The target was a GP-PDE domain-containing protein from an Actinomycetes bacterium, possibly a single domain of it.

Target sequence: MLDWRAPVLENARKASELGLQAIHPHFLTVDQAVMDQAHAWGLAVNVWTVNKAEDINSMLDMGADTIITDDPALGLQELAKRS

Starting minibinder sequence: DPLLKAELSLPRRDERGRLMVKVAINVDRPDASEERLERAVRGAARELAELIRRRGLAIRVILELRVRAASPRVRRRFERLARELQREIDAELQ

A model of the two together, with the target as the first chain:
Amino acid sequence: MLDWRAPVLENARKASELGLQAIHPHFLTVDQAVMDQAHAWGLAVNVWTVNKAEDINSMLDMGADTIITDDPALGLQELAKRS
Amino acid sequence: DPLLKAELSLPRRDERGRLMVKVAINVDRPDASEERLERAVRGAARELAELIRRRGLAIRVILELRVRAASPRVRRRFERLARELQREIDAELQ
């Protein structure tokens, strides 16, 4: 079975070895396992480009550190609902 | 490909315990005029201010404009713009 996680995890591992503080994956390549591993390596996870409320909430539920979006008002609205 | 991309970080609490969100807008688009970029930034800031007012959000929004290494004149223009728009956003919380 193709491990679709392998490219993003390899990039995260390299980022950690280089002493970088964050990765910027496309949001569709991130699930909870990828999120947890990046965080275990001390990396923030900043996902792009997240333009739908459902996807914004999914990424926040997984623990994304930054949401990169074309619609900051929608993003603020979704963040506010979770407070 | 929209003209601007924004980064929203997870909310934090400020020194008064108010919820605070940083909204960072990237204005590094060499293919767009300064006037077009300014209009887009003003539009985005207006939408944020309207949302705060309309929904009564108790969230402090910190607006940051990211200008890549352009001329000092362009950087100063967008720094002044950021201060102006920050005041407009802050007014909705008062």

All structures and binding changes here were computed for each variant, and none was measured.

The first variant combined the binder mutations P2→R and L51→Y, and was a much poorer predicted binder than the starting design. R2 lay against target D70, as the proline had. In the binder's first helix, L51 had touched A73, L76 and Q77 of a target helix; tyrosine added a hydrogen bond to Q77 but lost L76. That trade may have been costly, though this variant could not separate the two mutations.

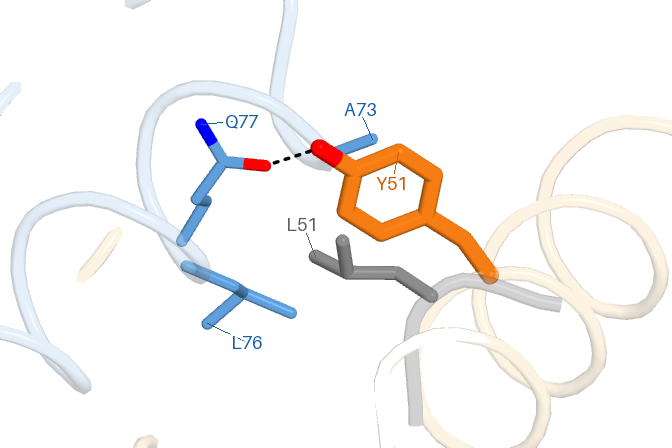
L51→Y beside target A73, L76 and Q77, with the old side chain in gray, the new one in orange and the target's residues in blue. Only one of the repeated predictions is pictured each time, with dashes for its possible hydrogen bonds; the description keeps to bonds found in a majority of the models.

L10→P, in a binder loop, was predicted to stabilize the complex. L10 had rested against target D65 and shared a backbone hydrogen bond with it, while proline, which has no backbone NH, only grazed target L60, A64, D65 and L79. However, the neighboring binder S9 gained hydrogen bonds to the backbone of D65 and to target T66. The rigid proline may have shaped the loop to allow them. This variant became the working design.

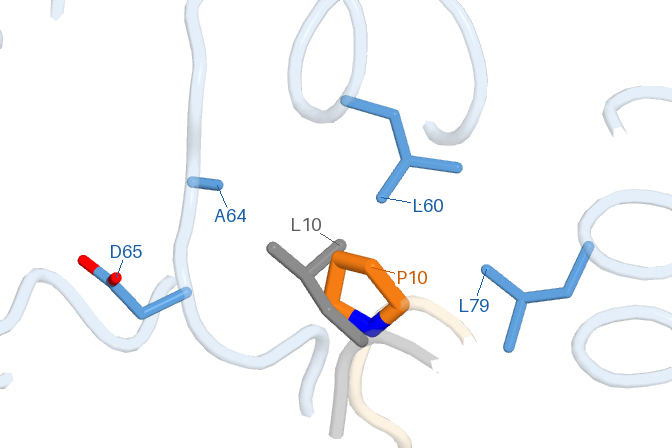
L10→P with target L60, A64, D65 and L79.

With L48→I, the design was expected to be a weaker binder. From the first helix, L48 had pressed against target P72, A73 and L76. Isoleucine only brushed the latter two, and the hydrogen bonds from binder S9 disappeared. Isoleucine is just as hydrophobic but branches closer to the backbone, so it probably lacked the shape to cover this patch.

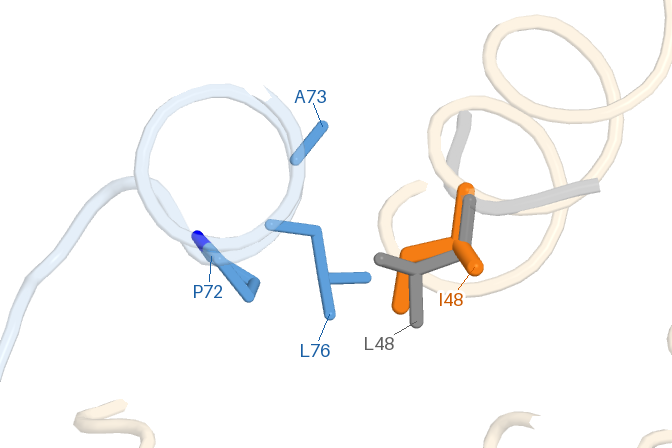
L48→I with target P72, A73 and L76.

N26→V scored about level with the working design. Neither side chain at this position in the binder's third strand made lasting contact with the target, which probably explained the indifference. Binder L8 lost its contact with target P72 at no evident cost. The mutation was not kept.

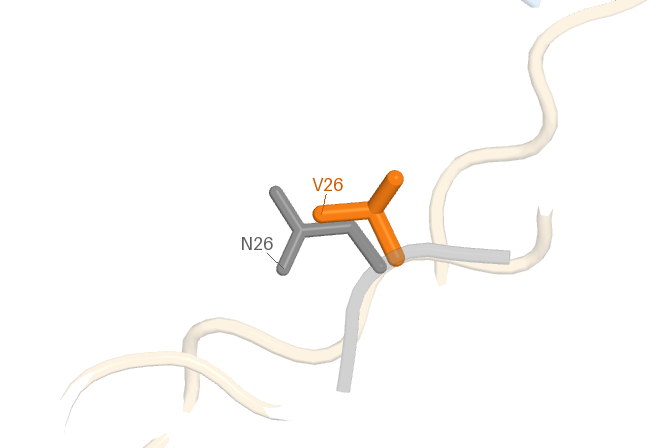
N26→V, with no target residue near enough to be shown.

L51→Y, now on its own, scored far below the working design. Tyrosine again kept target A73 and Q77, hydrogen-bonded to Q77 and gave up L76. Binder I52 picked up a contact with L76, but binder K5 lost close contact with target T49 and D70. The tyrosine was thus enough for a large predicted loss, which suggested that a new hydrogen bond could not replace leucine's nonpolar fit.

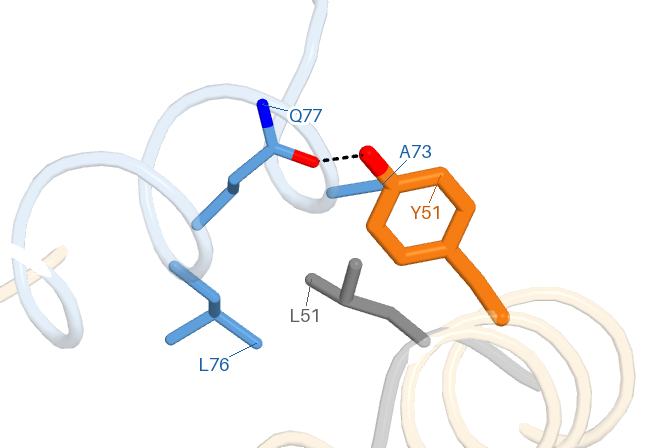
L51→Y with target A73, L76 and Q77.

L8→Y was predicted to destabilize the complex severely. L8, in the binder's first strand, had paired its backbone with target I67 while its side chain sat among target P72, G75, L76 and L79. The tyrosine variant could not be placed reliably on the target, so its contacts were unknown. A long ring with a polar tip was probably too much for this hydrophobic hollow.

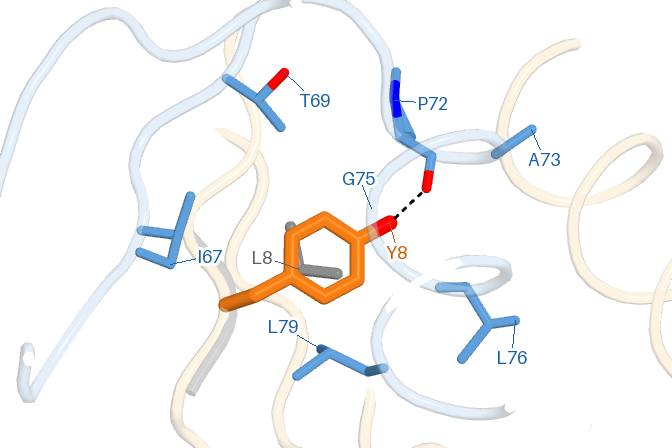
L8→Y with target I67, T69, P72, A73, G75, L76 and L79.

Together, A6→L and V21→L made a far poorer predicted binder. A6 had formed a backbone hydrogen bond with target T69 and tucked its methyl group against target P72, while V21, in the third strand, had met target L76 and L79. No trustworthy arrangement of the complex emerged. Both mutations added bulk where the proteins already touched, so either might have caused crowding.

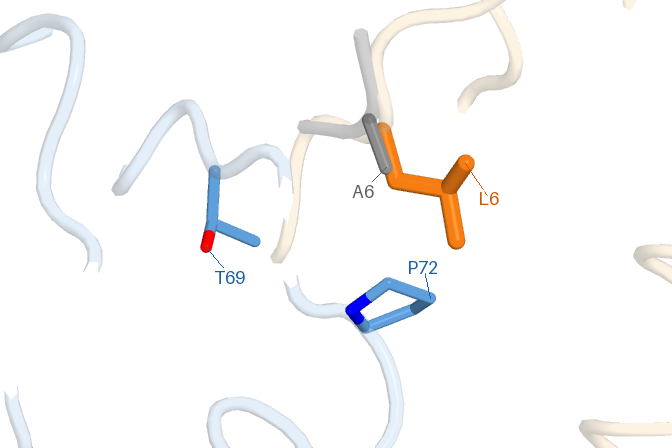
A6→L with target T69 and P72.

The L48→T variant was expected to be a much weaker binder. Threonine retained target L76 but lost P72 and A73, and binder L8 slipped away from L76. Like isoleucine, threonine branches near the backbone, and it is also smaller and polar. Its larger penalty fitted a need for both reach and hydrophobicity here.

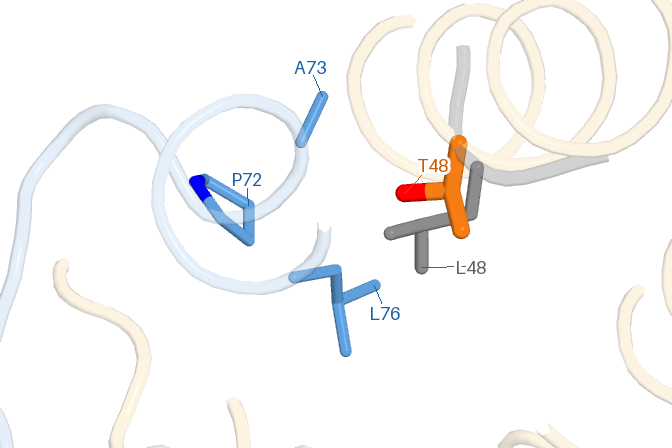
L48→T with target P72, A73 and L76.

A6→K with L57→Q scored far below the working design. The binding geometry was too uncertain to give new contacts. Lysine put a long, charged chain where alanine had fitted against target P72, and glutamine put a polar group in place of a loop leucine that had covered target L76 and A80. Either could have been responsible.

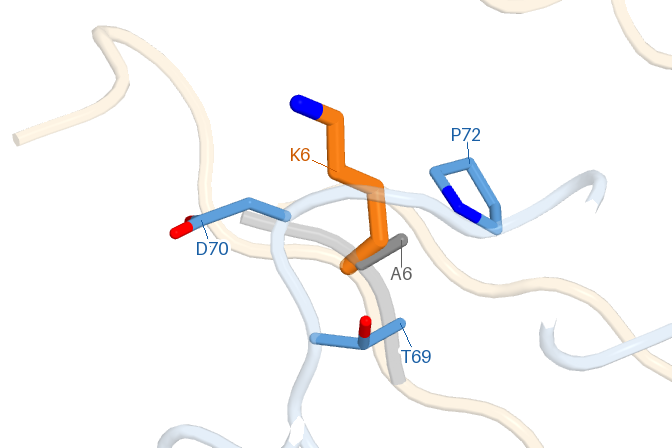
A6→K with target T69, D70 and P72.

Pairing E47→I with L57→E was predicted to destabilize the complex greatly. Binder E47 had sat near the like charge of target D71, and isoleucine removed that apparent repulsion and touched target A73. Meanwhile, E57 left target L76 and A80 and only skimmed target S83, and binder R55 gained contacts with A80. Losing the hydrophobic leucine plausibly outweighed any electrostatic relief, but neither mutation was tested alone.

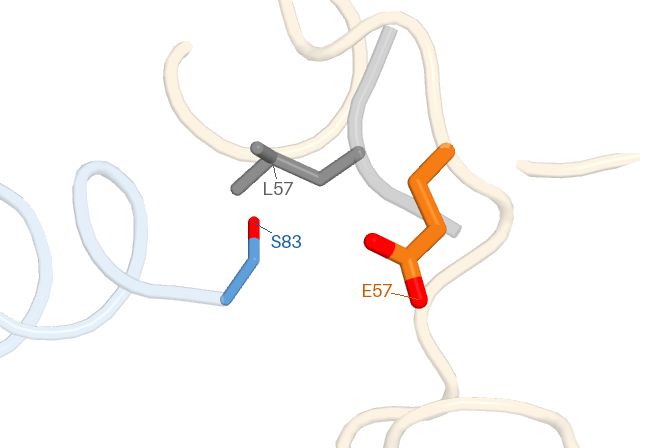
L57→E near target S83, with the old binder superimposed on the new pose.

V23→Q gave a much poorer predicted binder. V23, in the third strand, had been only faintly in touch with target P72, and glutamine lightly reached both P72 and L76. These marginal contacts did not explain so large a change. A polar group may have disturbed the binder's packing behind the interface, since binder K5 also lost close contact with target T49 and D70.

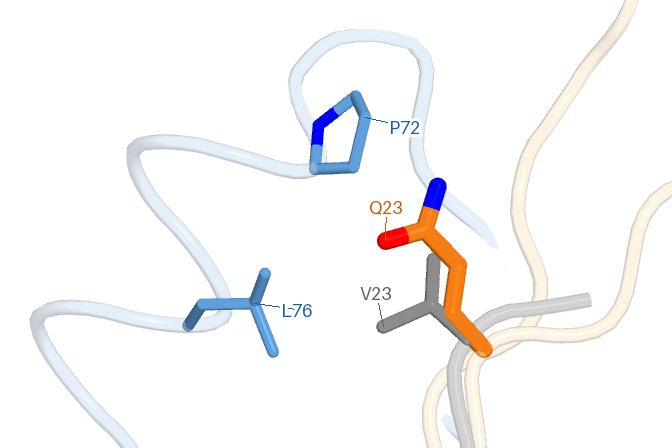
V23→Q with target P72 and L76.

L51→A scored below the working design. Alanine lost target L76 and Q77 and hardly reached A73, while binder K5 and E7 shed contacts with target T49, D70 and T66. Binder V23 gained a contact with L76, evidently without making up the difference. Both a larger and a smaller side chain at position 51 had now lost L76, suggesting that leucine's size suited the space.

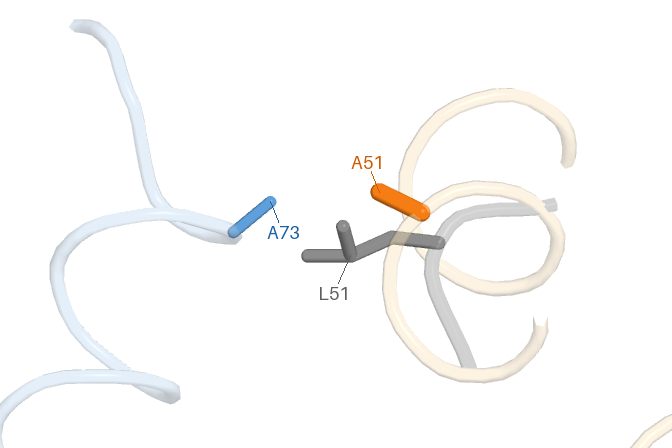
L51→A near target A73, with the old binder superimposed on the new pose.

L4→S was expected to make a far weaker binder. L4, in the loop before the first strand, had only grazed target T69 and D70, and serine made no persistent contact. Farther along, binder S9 lost its hydrogen bonds to target D65 and T66. The direct contacts did not account for the size of the loss, though leucine may have helped hold the strand in position.

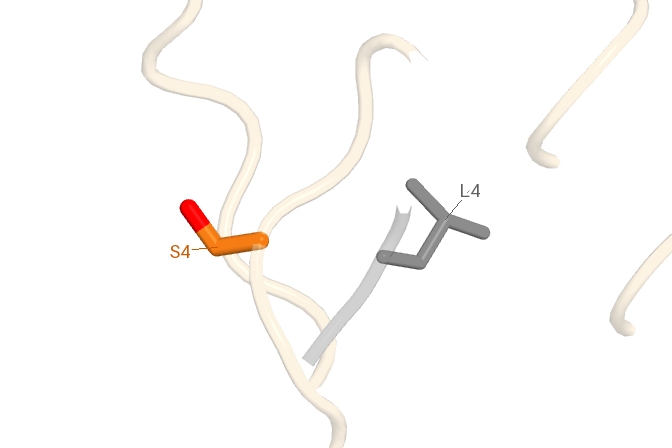
L4→S, shown without any target residues.

V61→G was predicted to destabilize the complex strongly. From the binder's fourth strand, V61 had reached target L76, and glycine left that contact empty. Binder K5, L8 and S9 lost contacts too. Valine probably provided both a well-sized partner for L76 and support for the binder's sheet, which flexible glycine tends to weaken.

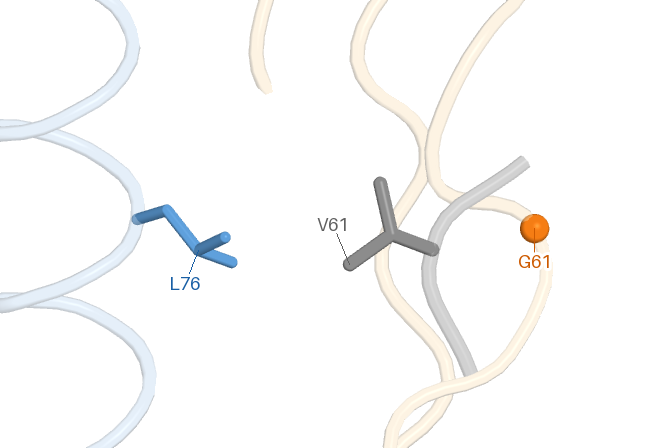
V61→G with target L76.

L4→I with A6→R scored far below the working design. No dependable model of the complex resulted. Isoleucine changed the shape of a residue at the fringe of target T69 and D70, while arginine replaced the small methyl group beside target P72. Every variant that enlarged A6 had lost a well-defined binding mode, pointing to limited room there, although each also carried another mutation.

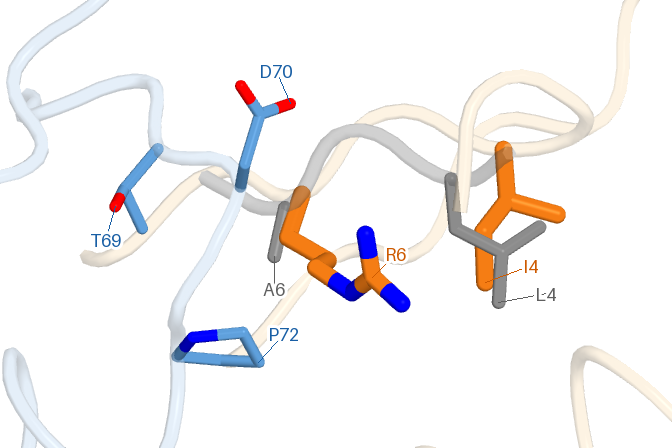
A6→R and L4→I with target T69, D70 and P72.

S9→R combined with I59→L gave a better predicted binder. R9 gave up serine's hydrogen bond to the backbone of target D65, but kept one to target T66 and also laid its longer chain against that residue. In another binder loop, L59 touched target A80 just as isoleucine had. The added packing at T66 was a plausible source of the gain, but a contribution from L59 could not be excluded. Both mutations entered the working design.

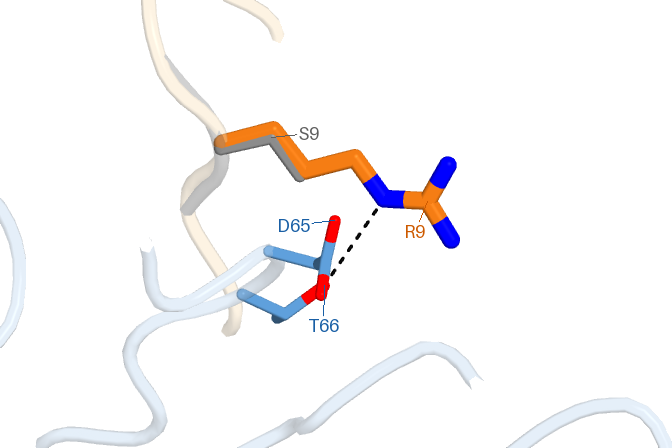
S9→R with target D65 and T66.

With K5→T and V61→I, the design was expected to be a much weaker binder. K5 had lain along target T49, I68 and D70 and formed a salt bridge with D70. The short, uncharged threonine lost that bridge and only brushed target T69 and D70. I61 still met target L76, as binder L59 now did, but binder L8 and L57 no longer did. Either mutation might have driven the loss.

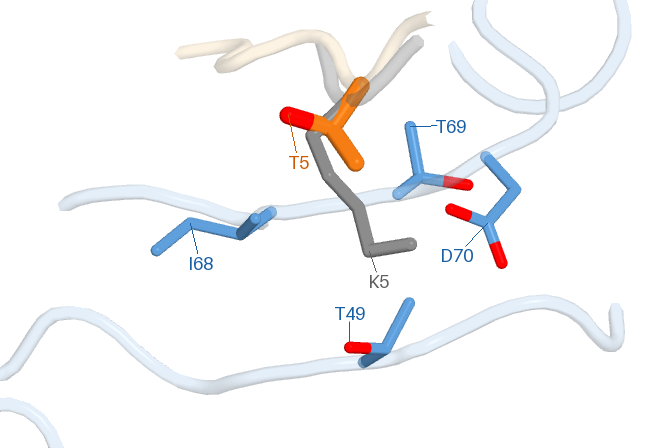
K5→T with target T49, I68, T69 and D70.

V61→I alone also scored far below the working design. Isoleucine kept the contact with target L76, but binder L8 again lost L76, this time gaining target T69. The extra carbon may have shifted a tightly fitted cluster; together with the glycine result, this suggested a narrow tolerance for size. Since this mutation sufficed for a large drop, the separate cost of K5→T remained unknown.

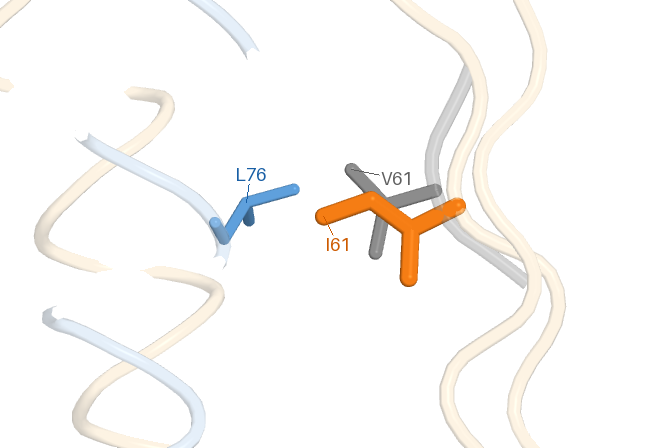
V61→I with target L76.

L51→N with R55→Y was a poorer predicted binder. Asparagine replaced leucine's contacts with target A73, L76 and Q77 with a hydrogen bond to the backbone of A73. One helical turn away, Y55 leaned on Q77 but lacked arginine's hydrogen bond to it. The result fitted the earlier preference for leucine at position 51, though either mutation could have contributed.

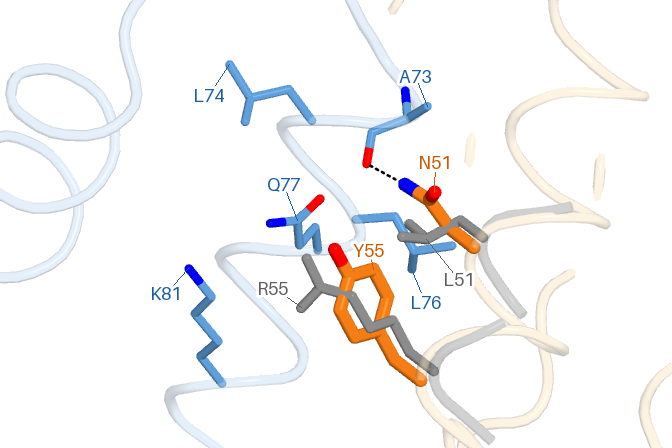
L51→N and R55→Y with target A73, L74, L76, Q77 and K81.

The best design overall carried S9→R, L10→P and I59→L. It was expected to be a stronger binder than the starting design, and its interface was modelled with confidence.

Final sequence: DPLLKAELRPPRRDERGRLMVKVAINVDRPDASEERLERAVRGAARELAELIRRRGLALRVILELRVRAASPRVRRRFERLARELQREIDAELQ

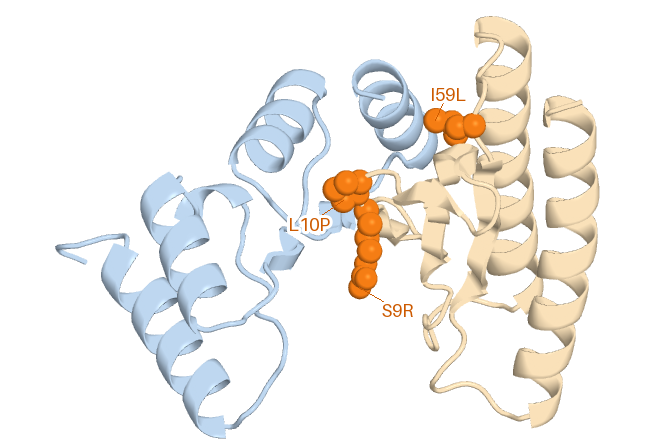
The whole final complex, with the target in pale blue, the binder in pale orange and the side chains that differ from the start as orange spheres.

Against this target, the predictions favored a binder that paired with a strand and closely covered the neighboring helix. Binder A6 and L8 made the backbone hydrogen bonds to target T69 and I67, and position 6 appeared to need a small side chain. Binder K5 supplied a positive charge for target D70, although its value was not isolated. In the following loop, the predictions favored proline at 10, and arginine at 9 against target T66 when introduced with leucine at 59.

On the helix, target L76 was the hub, surrounded by binder L8, V21, L48, L51, L57 and V61. The predictions favored aliphatic side chains of closely matched shape: leucine at 8, 48 and 51, valine at 61, and probably leucine at 57. They also favored keeping the hydrophobic L4 and V23, despite their slight contact with the target. The changes to avoid were tyrosine at 8 or 51, smaller or polar residues in the hydrophobic cluster, and even the seemingly mild switch to isoleucine at 48 or 61.